The binder covered a patch of beta strands, neighbouring helices and connecting loops on a HicB family antitoxin, part of a type II toxin-antitoxin system from an unclassified Mesorhizobium. All structures and binding effects described here were computed, and none was measured.

Target sequence: MMDKTAIRLVVFKDGDHYIAQALEVDIAAQGDTPEEASRRLGIALNAEARDAKAEGRNLLDLGPAPETVRVLYEDRVVSREQKMVA

Starting binder, a 119-residue nanobody: QVQLVESGGGLVQAGGSLRLSCGASGTISSALYTGWYRQASGKQRELVASILRSGRTHYADSVKGRFTISRDNAKNTVYLQMNSLKPEDTAVYYCKAFVLQGGYYGTYWGQGTQVTVSS

Predicted structure:
């Protein structure tokens, strides 16, 4: 339970949908509500963390979200969250 | 599902220009962003320019004012116009698309195209 990585999440509106984007790893999900997008992102983060561990990779090897998206974290946030990922 | 193919690379003198193209085999209209990355020999791959679905663009500081990213949605193609090229721009340039698949975004990379800028 102690091997967790802190990952910042931004949720922003995109047309009729919401996008939840992780910042430290370039993973994102879409939903019809901010809560759904965030929940789906959590599922995707956990799945990737599990796959990376099984393959002997670090989750962070995927690389961060591009600068364009990180700027959106600063300018267009609907919500900001932090998620600990095993 | 999405295949990306870069073209337009080559050898060019410093001060010259090149236009890179990234053609997609499937629709990229669902991409959150598309972008150009480059990797110089022995270095990590770095973001050069990106364009959001909305059309908003971003550039690395090292290329601002010299490079322009653009997109033609009808042709499923993203372009990088590179002007005032410098030897430090020498690298393999890769196209990336971040595309929605079933509620989740996946990353797709092209094979890369070499740009060599001689002094």
């Amino acid at each position: 339970m102690m091997d967790k990585t802190a990952i910042r999440l931004v949720v922003f509106k995109d047309g009729d949908h919401y996008i939840a984007q992780a910042l430290e790893v370039d993973i994102a999900a879409q939903g019809d509500t901010p809560e759904e997008a965030s929940r789906r992102l959590g599922i995707a983060l956990n799945a990737e963390a599990r796959d990376a561990k099984a393959e002997g990779r670090n989750l962070l090897d995927l690389g961060p979200a591009p600068e364009t998206v990180r700027v959106l974290y600063e300018d267009r946030v609907v919500s900001r969250e932090q998620k600990m990922v095993a | 599902q999405v295949q990306l193919v870069e073209s337009g690379g080559g050898l060019v003198q410093a001060g010259g220009s090149l236009r890179l193209s990234c053609g997609a085999s499937g629709t990229i209209s669902s991409a959150l962003y598309t972008g150009w990355y480059r990797q110089a020999s022995g270095k990590q791959r770095e973001l050069v320019a990106s364009i959001l679905r909305s059309g908003r663009t971003h550039y690395a500081d090292s290329v601002k004012g010299r490079f322009t990213i653009s997109r033609d949605n009808a042709k499923n193609t993203v372009y990088l116009q590179m002007n005032s090229l410098k030897p430090e721009d020498t690298a393999v340039y890769y196209c990336k698309a971040f595309v929605l698949q079933g509620g989740y975004y996946g990353t797709y990379w092209g094979q890369g195209t070499q740009v060599t800028v001689s002094s």

Residues are numbered sequentially along each chain, not by an antibody scheme. The nanobody's CDR3 lay along the target strand carrying A28 and Q30, CDR2 met the helical stretch around T68 and L72, and CDR1 reached F12 and D26. Each mutant was compared with the baseline, the best design up to that point.

The first mutation, T107P, replaced a CDR3 threonine that had no stable contact with the target. Predicted affinity was essentially unchanged, and the mutation was not kept. The proline only grazed target D26 and L62, and a few contacts shifted elsewhere, suggesting a tolerant position at the rim of the interface.

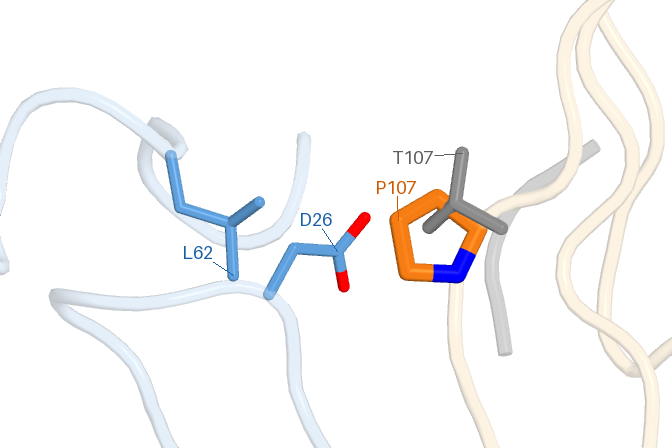
T107P near target D26 and L62, with the old side chain gray, the new one orange and target residues blue. Each close-up shows one of several predicted models, with close polar atoms joined by dashes; only those that persist from model to model count as bonds in the text.

L32F in CDR1 was paired with R53K in CDR2. The leucine had rested against target F12, and the arginine had formed a salt bridge with target D14. The pair was predicted to impair binding severely and was dropped. No reliable bound arrangement emerged. A bulkier ring may have crowded F12, or lysine may have reached D14 less well, but the two effects could not be separated.

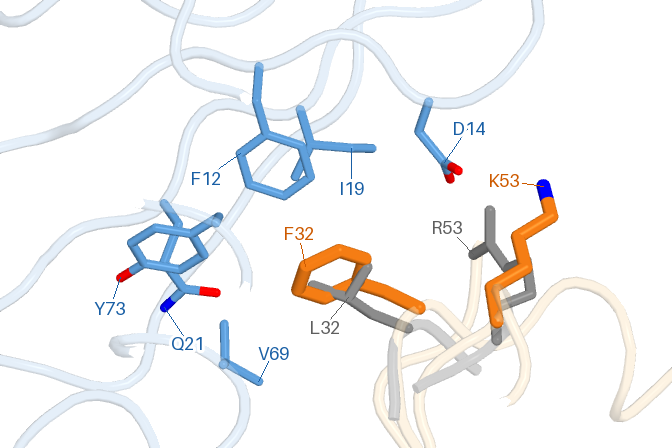
L32F and R53K with target F12, D14, I19, Q21, V69 and Y73.

L100G removed a CDR3 side chain that had leaned on target Q30. Predicted affinity fell sharply, so leucine stayed. The mutant could not be placed on the target with confidence. Glycine offers no side chain to bury and makes a backbone more flexible, and either change could have unsettled the loop.

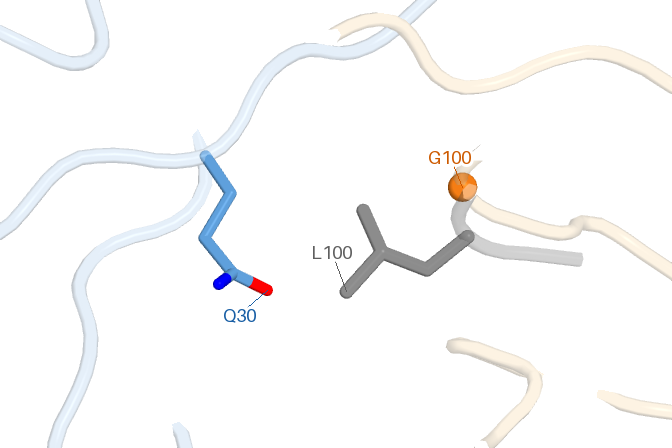
L100G beside target Q30.

In CDR2, H58S shortened a histidine that had touched target E67 and T68. This made no appreciable difference to predicted binding, and the baseline stood. Serine still reached T68 but not E67, so the latter contact probably contributed little.

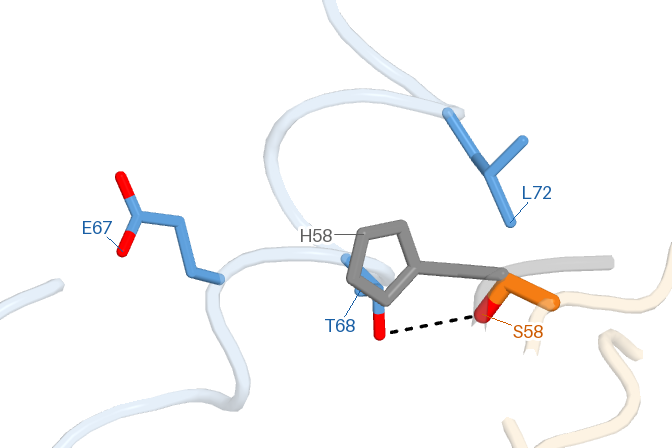
H58S with target E67, T68 and L72.

Y104D put an acid in place of a CDR3 tyrosine that had lain against target A29, R40 and A44. Predicted affinity was far lower, and the mutant was discarded. Its binding geometry was uncertain. Although R40 might seem a natural partner for aspartate, burying a charge beside two alanines probably cost too much.

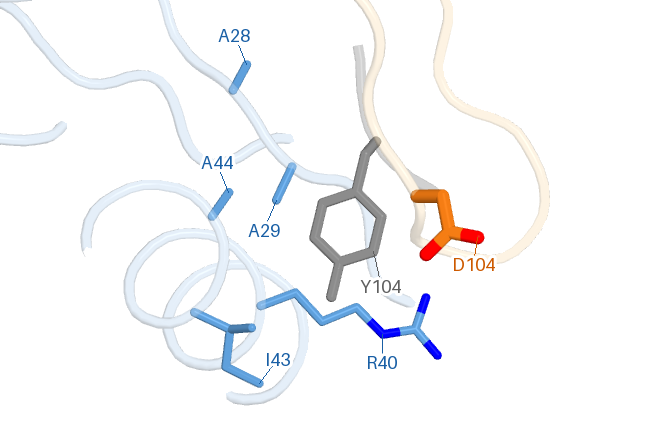
Y104D with target A28, A29, R40, I43 and A44.

Y104Q replaced the same tyrosine, and its contacts with A29, R40 and A44, with a neutral amide. It was predicted to impair binding, though less drastically than aspartate, and was not retained. Again the model found no dependable placement. A polar tip may have suited this partly nonpolar spot poorly even without a charge.

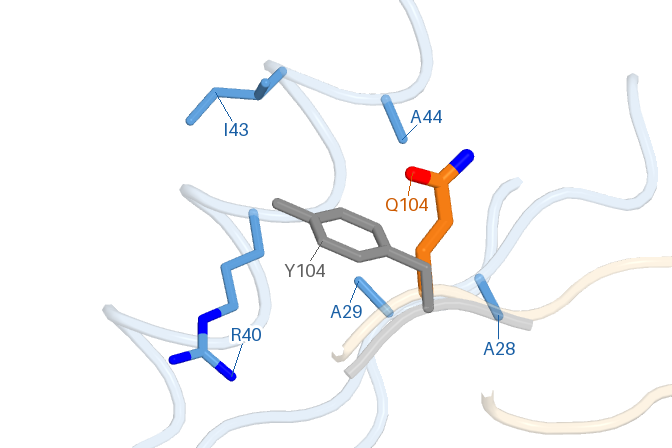
Y104Q with target A28, A29, R40, I43 and A44.

The next mutant combined Y33F with Y104L. In CDR1, Y33 had hydrogen-bonded to target D26 and nestled against D26, P66 and V69, while Y104 had covered A29, R40 and A44. Predicted affinity dropped steeply, and neither mutation was kept. The complex was too uncertain to interpret. Phenylalanine lacks the hydroxyl that bonded to D26, a plausible cause, but the leucine may also have contributed.

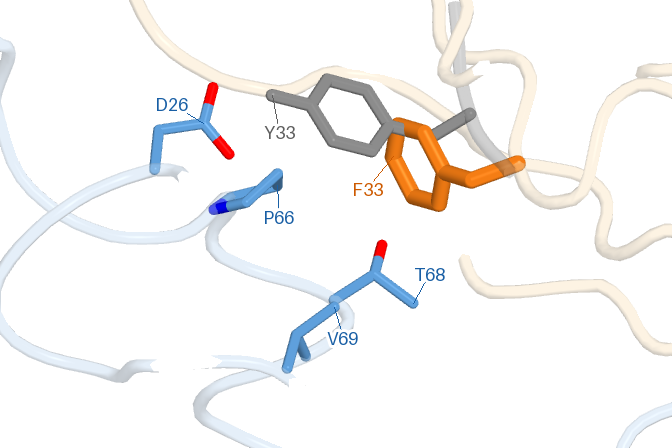
Y33F with target D26, P66, T68 and V69.

Y33T alone exchanged the tyrosine that met target D26, P66 and V69 for a small residue that also bears a hydroxyl. The result was a large loss of predicted affinity, and tyrosine remained. No convincing complex was modelled. Threonine was probably too short to reach D26 or fill the space by P66. Both mutants at this position were consistent with a need for a hydroxyl held out on a ring.

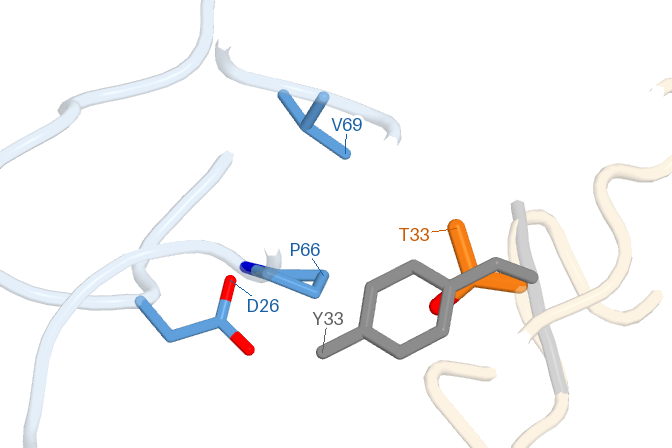
Y33T laid onto the earlier design's pose, with target D26, P66 and V69.

Y105T altered a CDR3 residue that had contacted target I19, A28 and A29 and shared a backbone hydrogen bond with A28. It was predicted to impair binding and was set aside. The mutant's position on the target was unresolved. Threonine could in principle make the same backbone bond, so the loss more likely reflected the missing ring over the nonpolar strand surface.

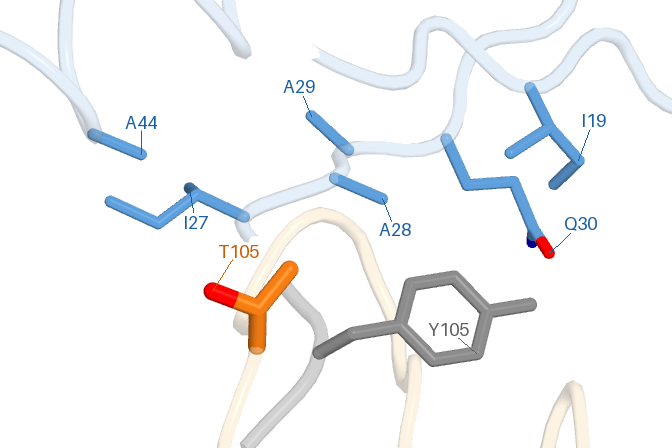
Y105T with target I19, I27, A28, A29, Q30 and A44.

Two CDR2 mutations came next, L52I and R56Q. The leucine had sat against target T68 and L72, and the arginine had formed a salt bridge with target D75. Together they were predicted to improve binding, and the double mutant became the baseline. Isoleucine kept both contacts, glutamine gave up the salt bridge and lay against V71, and binder S50 added close contact with T68. The loop may have settled more snugly on the helix, while an exposed salt bridge can be worth little in water. Neither mutation could be credited alone.

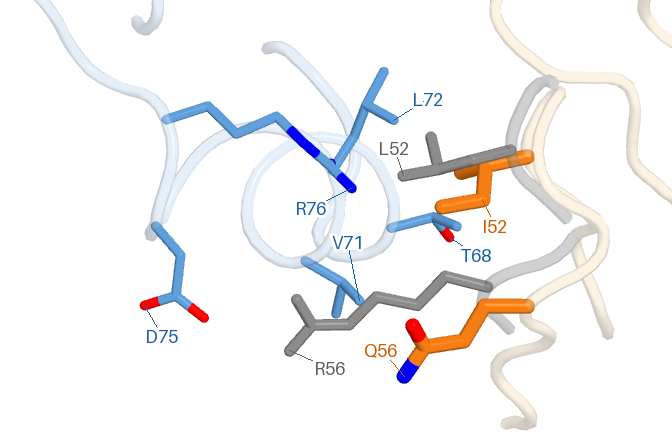
L52I and R56Q with target T68, V71, L72, D75 and R76.

G103N added a side chain to a CDR3 glycine whose backbone had hydrogen-bonded to that of target Q30. Predicted affinity was higher, and N103 joined the baseline. The backbone bond survived, and the asparagine both touched target R40 and hydrogen-bonded to it. Elsewhere, binder F98 gained contact with Q21 and binder Y105 lost contact with A29. The gain probably came from reaching the helix without giving up the strand pairing.

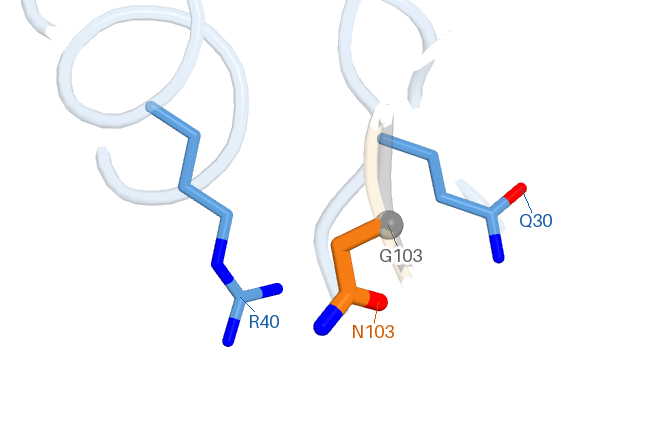
G103N with target Q30 and R40.

Q56R, which restored the original arginine, was combined with Y104K. In this baseline Q56 only brushed target L72 and R76, while Y104 still lay against A29, R40 and A44. The combination was predicted to impair binding greatly and was rejected. The nanobody adopted a different pose, with R56 forming salt bridges to target E48 and D51 and K104 making no lasting contact. Since arginine at 56 had been compatible with the original pose, lysine near the positive R40 was the likelier culprit, although it was not tested alone.

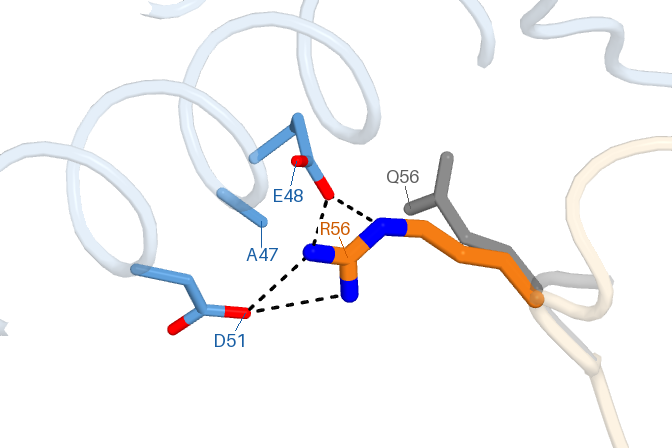
Q56R with target A47, E48 and D51, the old binder laid onto the new pose.

Y104V placed a small, branched, nonpolar residue where the tyrosine had met target A29, R40 and A44. Predicted affinity rose, and the mutation was carried forward. Valine touched only A44. Binder Q56 gained contact with L72, and N103 lost its hydrogen bond to R40 but stayed against it. These contacts did not readily explain the gain. Valine favors extended backbones and may have steadied the strand pairing without burying a polar group. The earlier leucine was no clean comparison, since it came with Y33F and without N103.

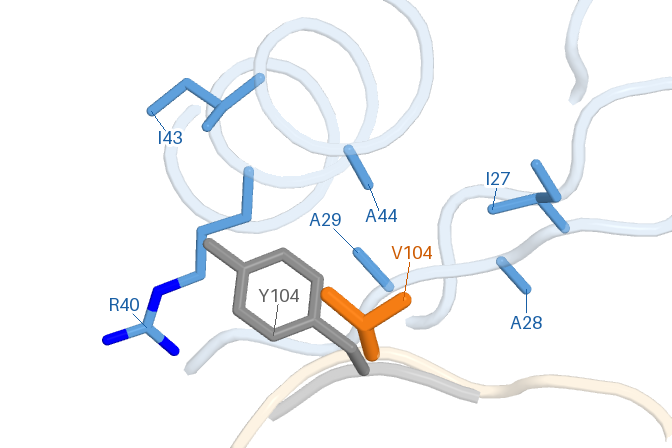
Y104V with target I27, A28, A29, R40, I43 and A44.

S30T added a methyl group to a CDR1 serine that had no persistent target contact. Predicted binding stayed about level, and serine was retained. Threonine did not engage the target either, which probably accounted for the lack of effect.

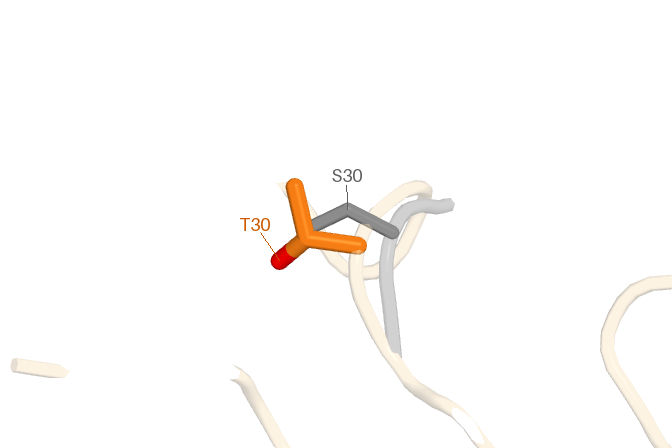
S30T, with no target residue close enough to be drawn.

F98G removed the CDR3 ring that had spanned target Q21, D26, I27 and A28. Predicted affinity was much lower, so the baseline held. Glycine made no stable contact, binder N103 lost its backbone bond to Q30, and binder V104 left A44. N103 traded its close packing against R40 for a hydrogen bond, and binder L32 and Y33 gained contacts with Y73 and V69, but these did not compensate. The ring appeared to anchor the rest of CDR3.

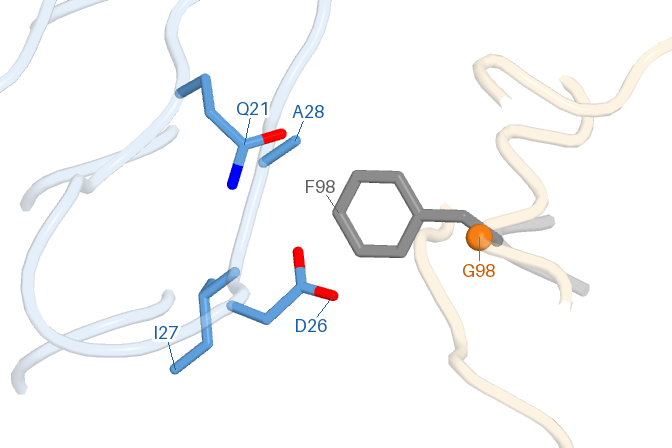
F98G with target Q21, D26, I27 and A28.

H58L was then combined with T107P. By this stage H58 lay against target V71 and L72, and T107 had only a glancing contact with D26. Predicted affinity scarcely moved, and the pair was not adopted. Leucine kept the histidine's contacts and added E67, proline skimmed D26 and L62, and binder Q56 lost contact with L72. These small changes may have cancelled out or simply mattered little.

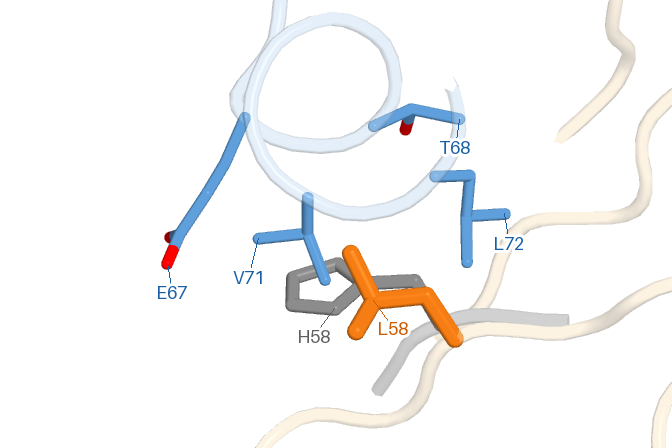
H58L from the double mutant, with target E67, T68, V71 and L72.

H58L by itself replaced the histidine resting on target V71 and L72. It too left predicted binding about the same and was not kept. Leucine again touched E67, V71 and L72. With histidine, serine and leucine all tolerated, this position seemed to demand no particular chemistry.

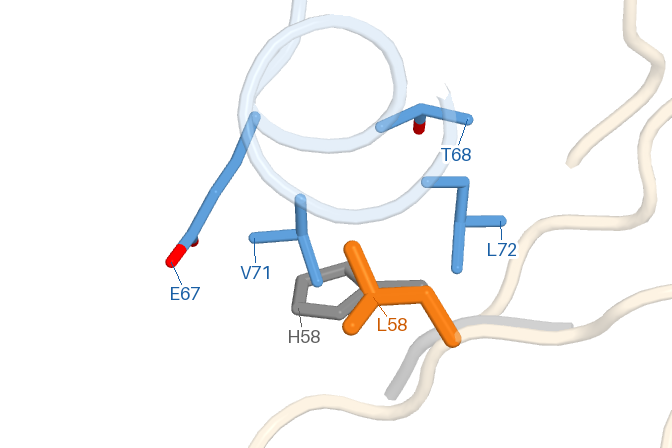
H58L alone, with target E67, T68, V71 and L72.

The best design overall carried L52I, R56Q, G103N and Y104V. Its predicted affinity was far higher than that of the starting nanobody, and its interface was modelled with confidence.

Final sequence: QVQLVESGGGLVQAGGSLRLSCGASGTISSALYTGWYRQASGKQRELVASIIRSGQTHYADSVKGRFTISRDNAKNTVYLQMNSLKPEDTAVYYCKAFVLQGNVYGTYWGQGTQVTVSS

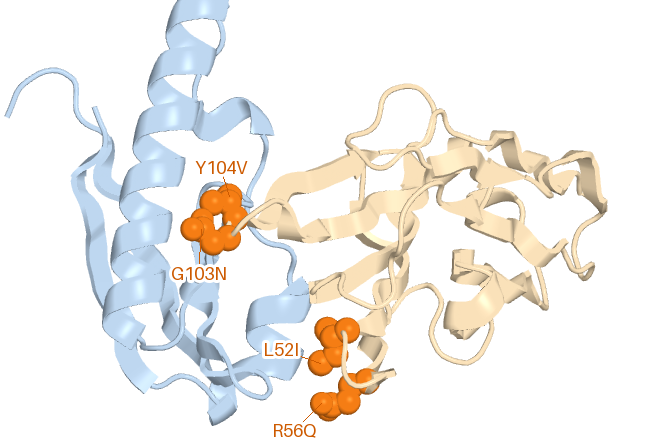
The final complex, with the target pale blue, the binder pale orange and the side chains that differ from the start as orange spheres.

Above all, the predictions favored a CDR3 paired with the target's strand through backbone bonds from binder 103 to Q30 and from binder 105 to A28. They favored aromatic rings at 98 and 105 over the strand surface, leucine at 100 against Q30, asparagine at 103 against R40, and a compact nonpolar valine at 104 against A44. Outside CDR3 they favored tyrosine at 33, hydrogen-bonded to D26, and the I52 and Q56 pair against the helix around L72, where Q56 also bonded to R76 in the final model. That model retained binder L32 against F12 and the salt bridges from binder R53 to D14 and K96 to D26, though none was tested individually.

The predictions disfavored shrinking the side chains at binder positions 33, 98, 100 and 105, making L32F and R53K together, and placing a charge or an amide at 104. Positions 30, 58 and 107 tolerated the substitutions tried but offered no predicted gain.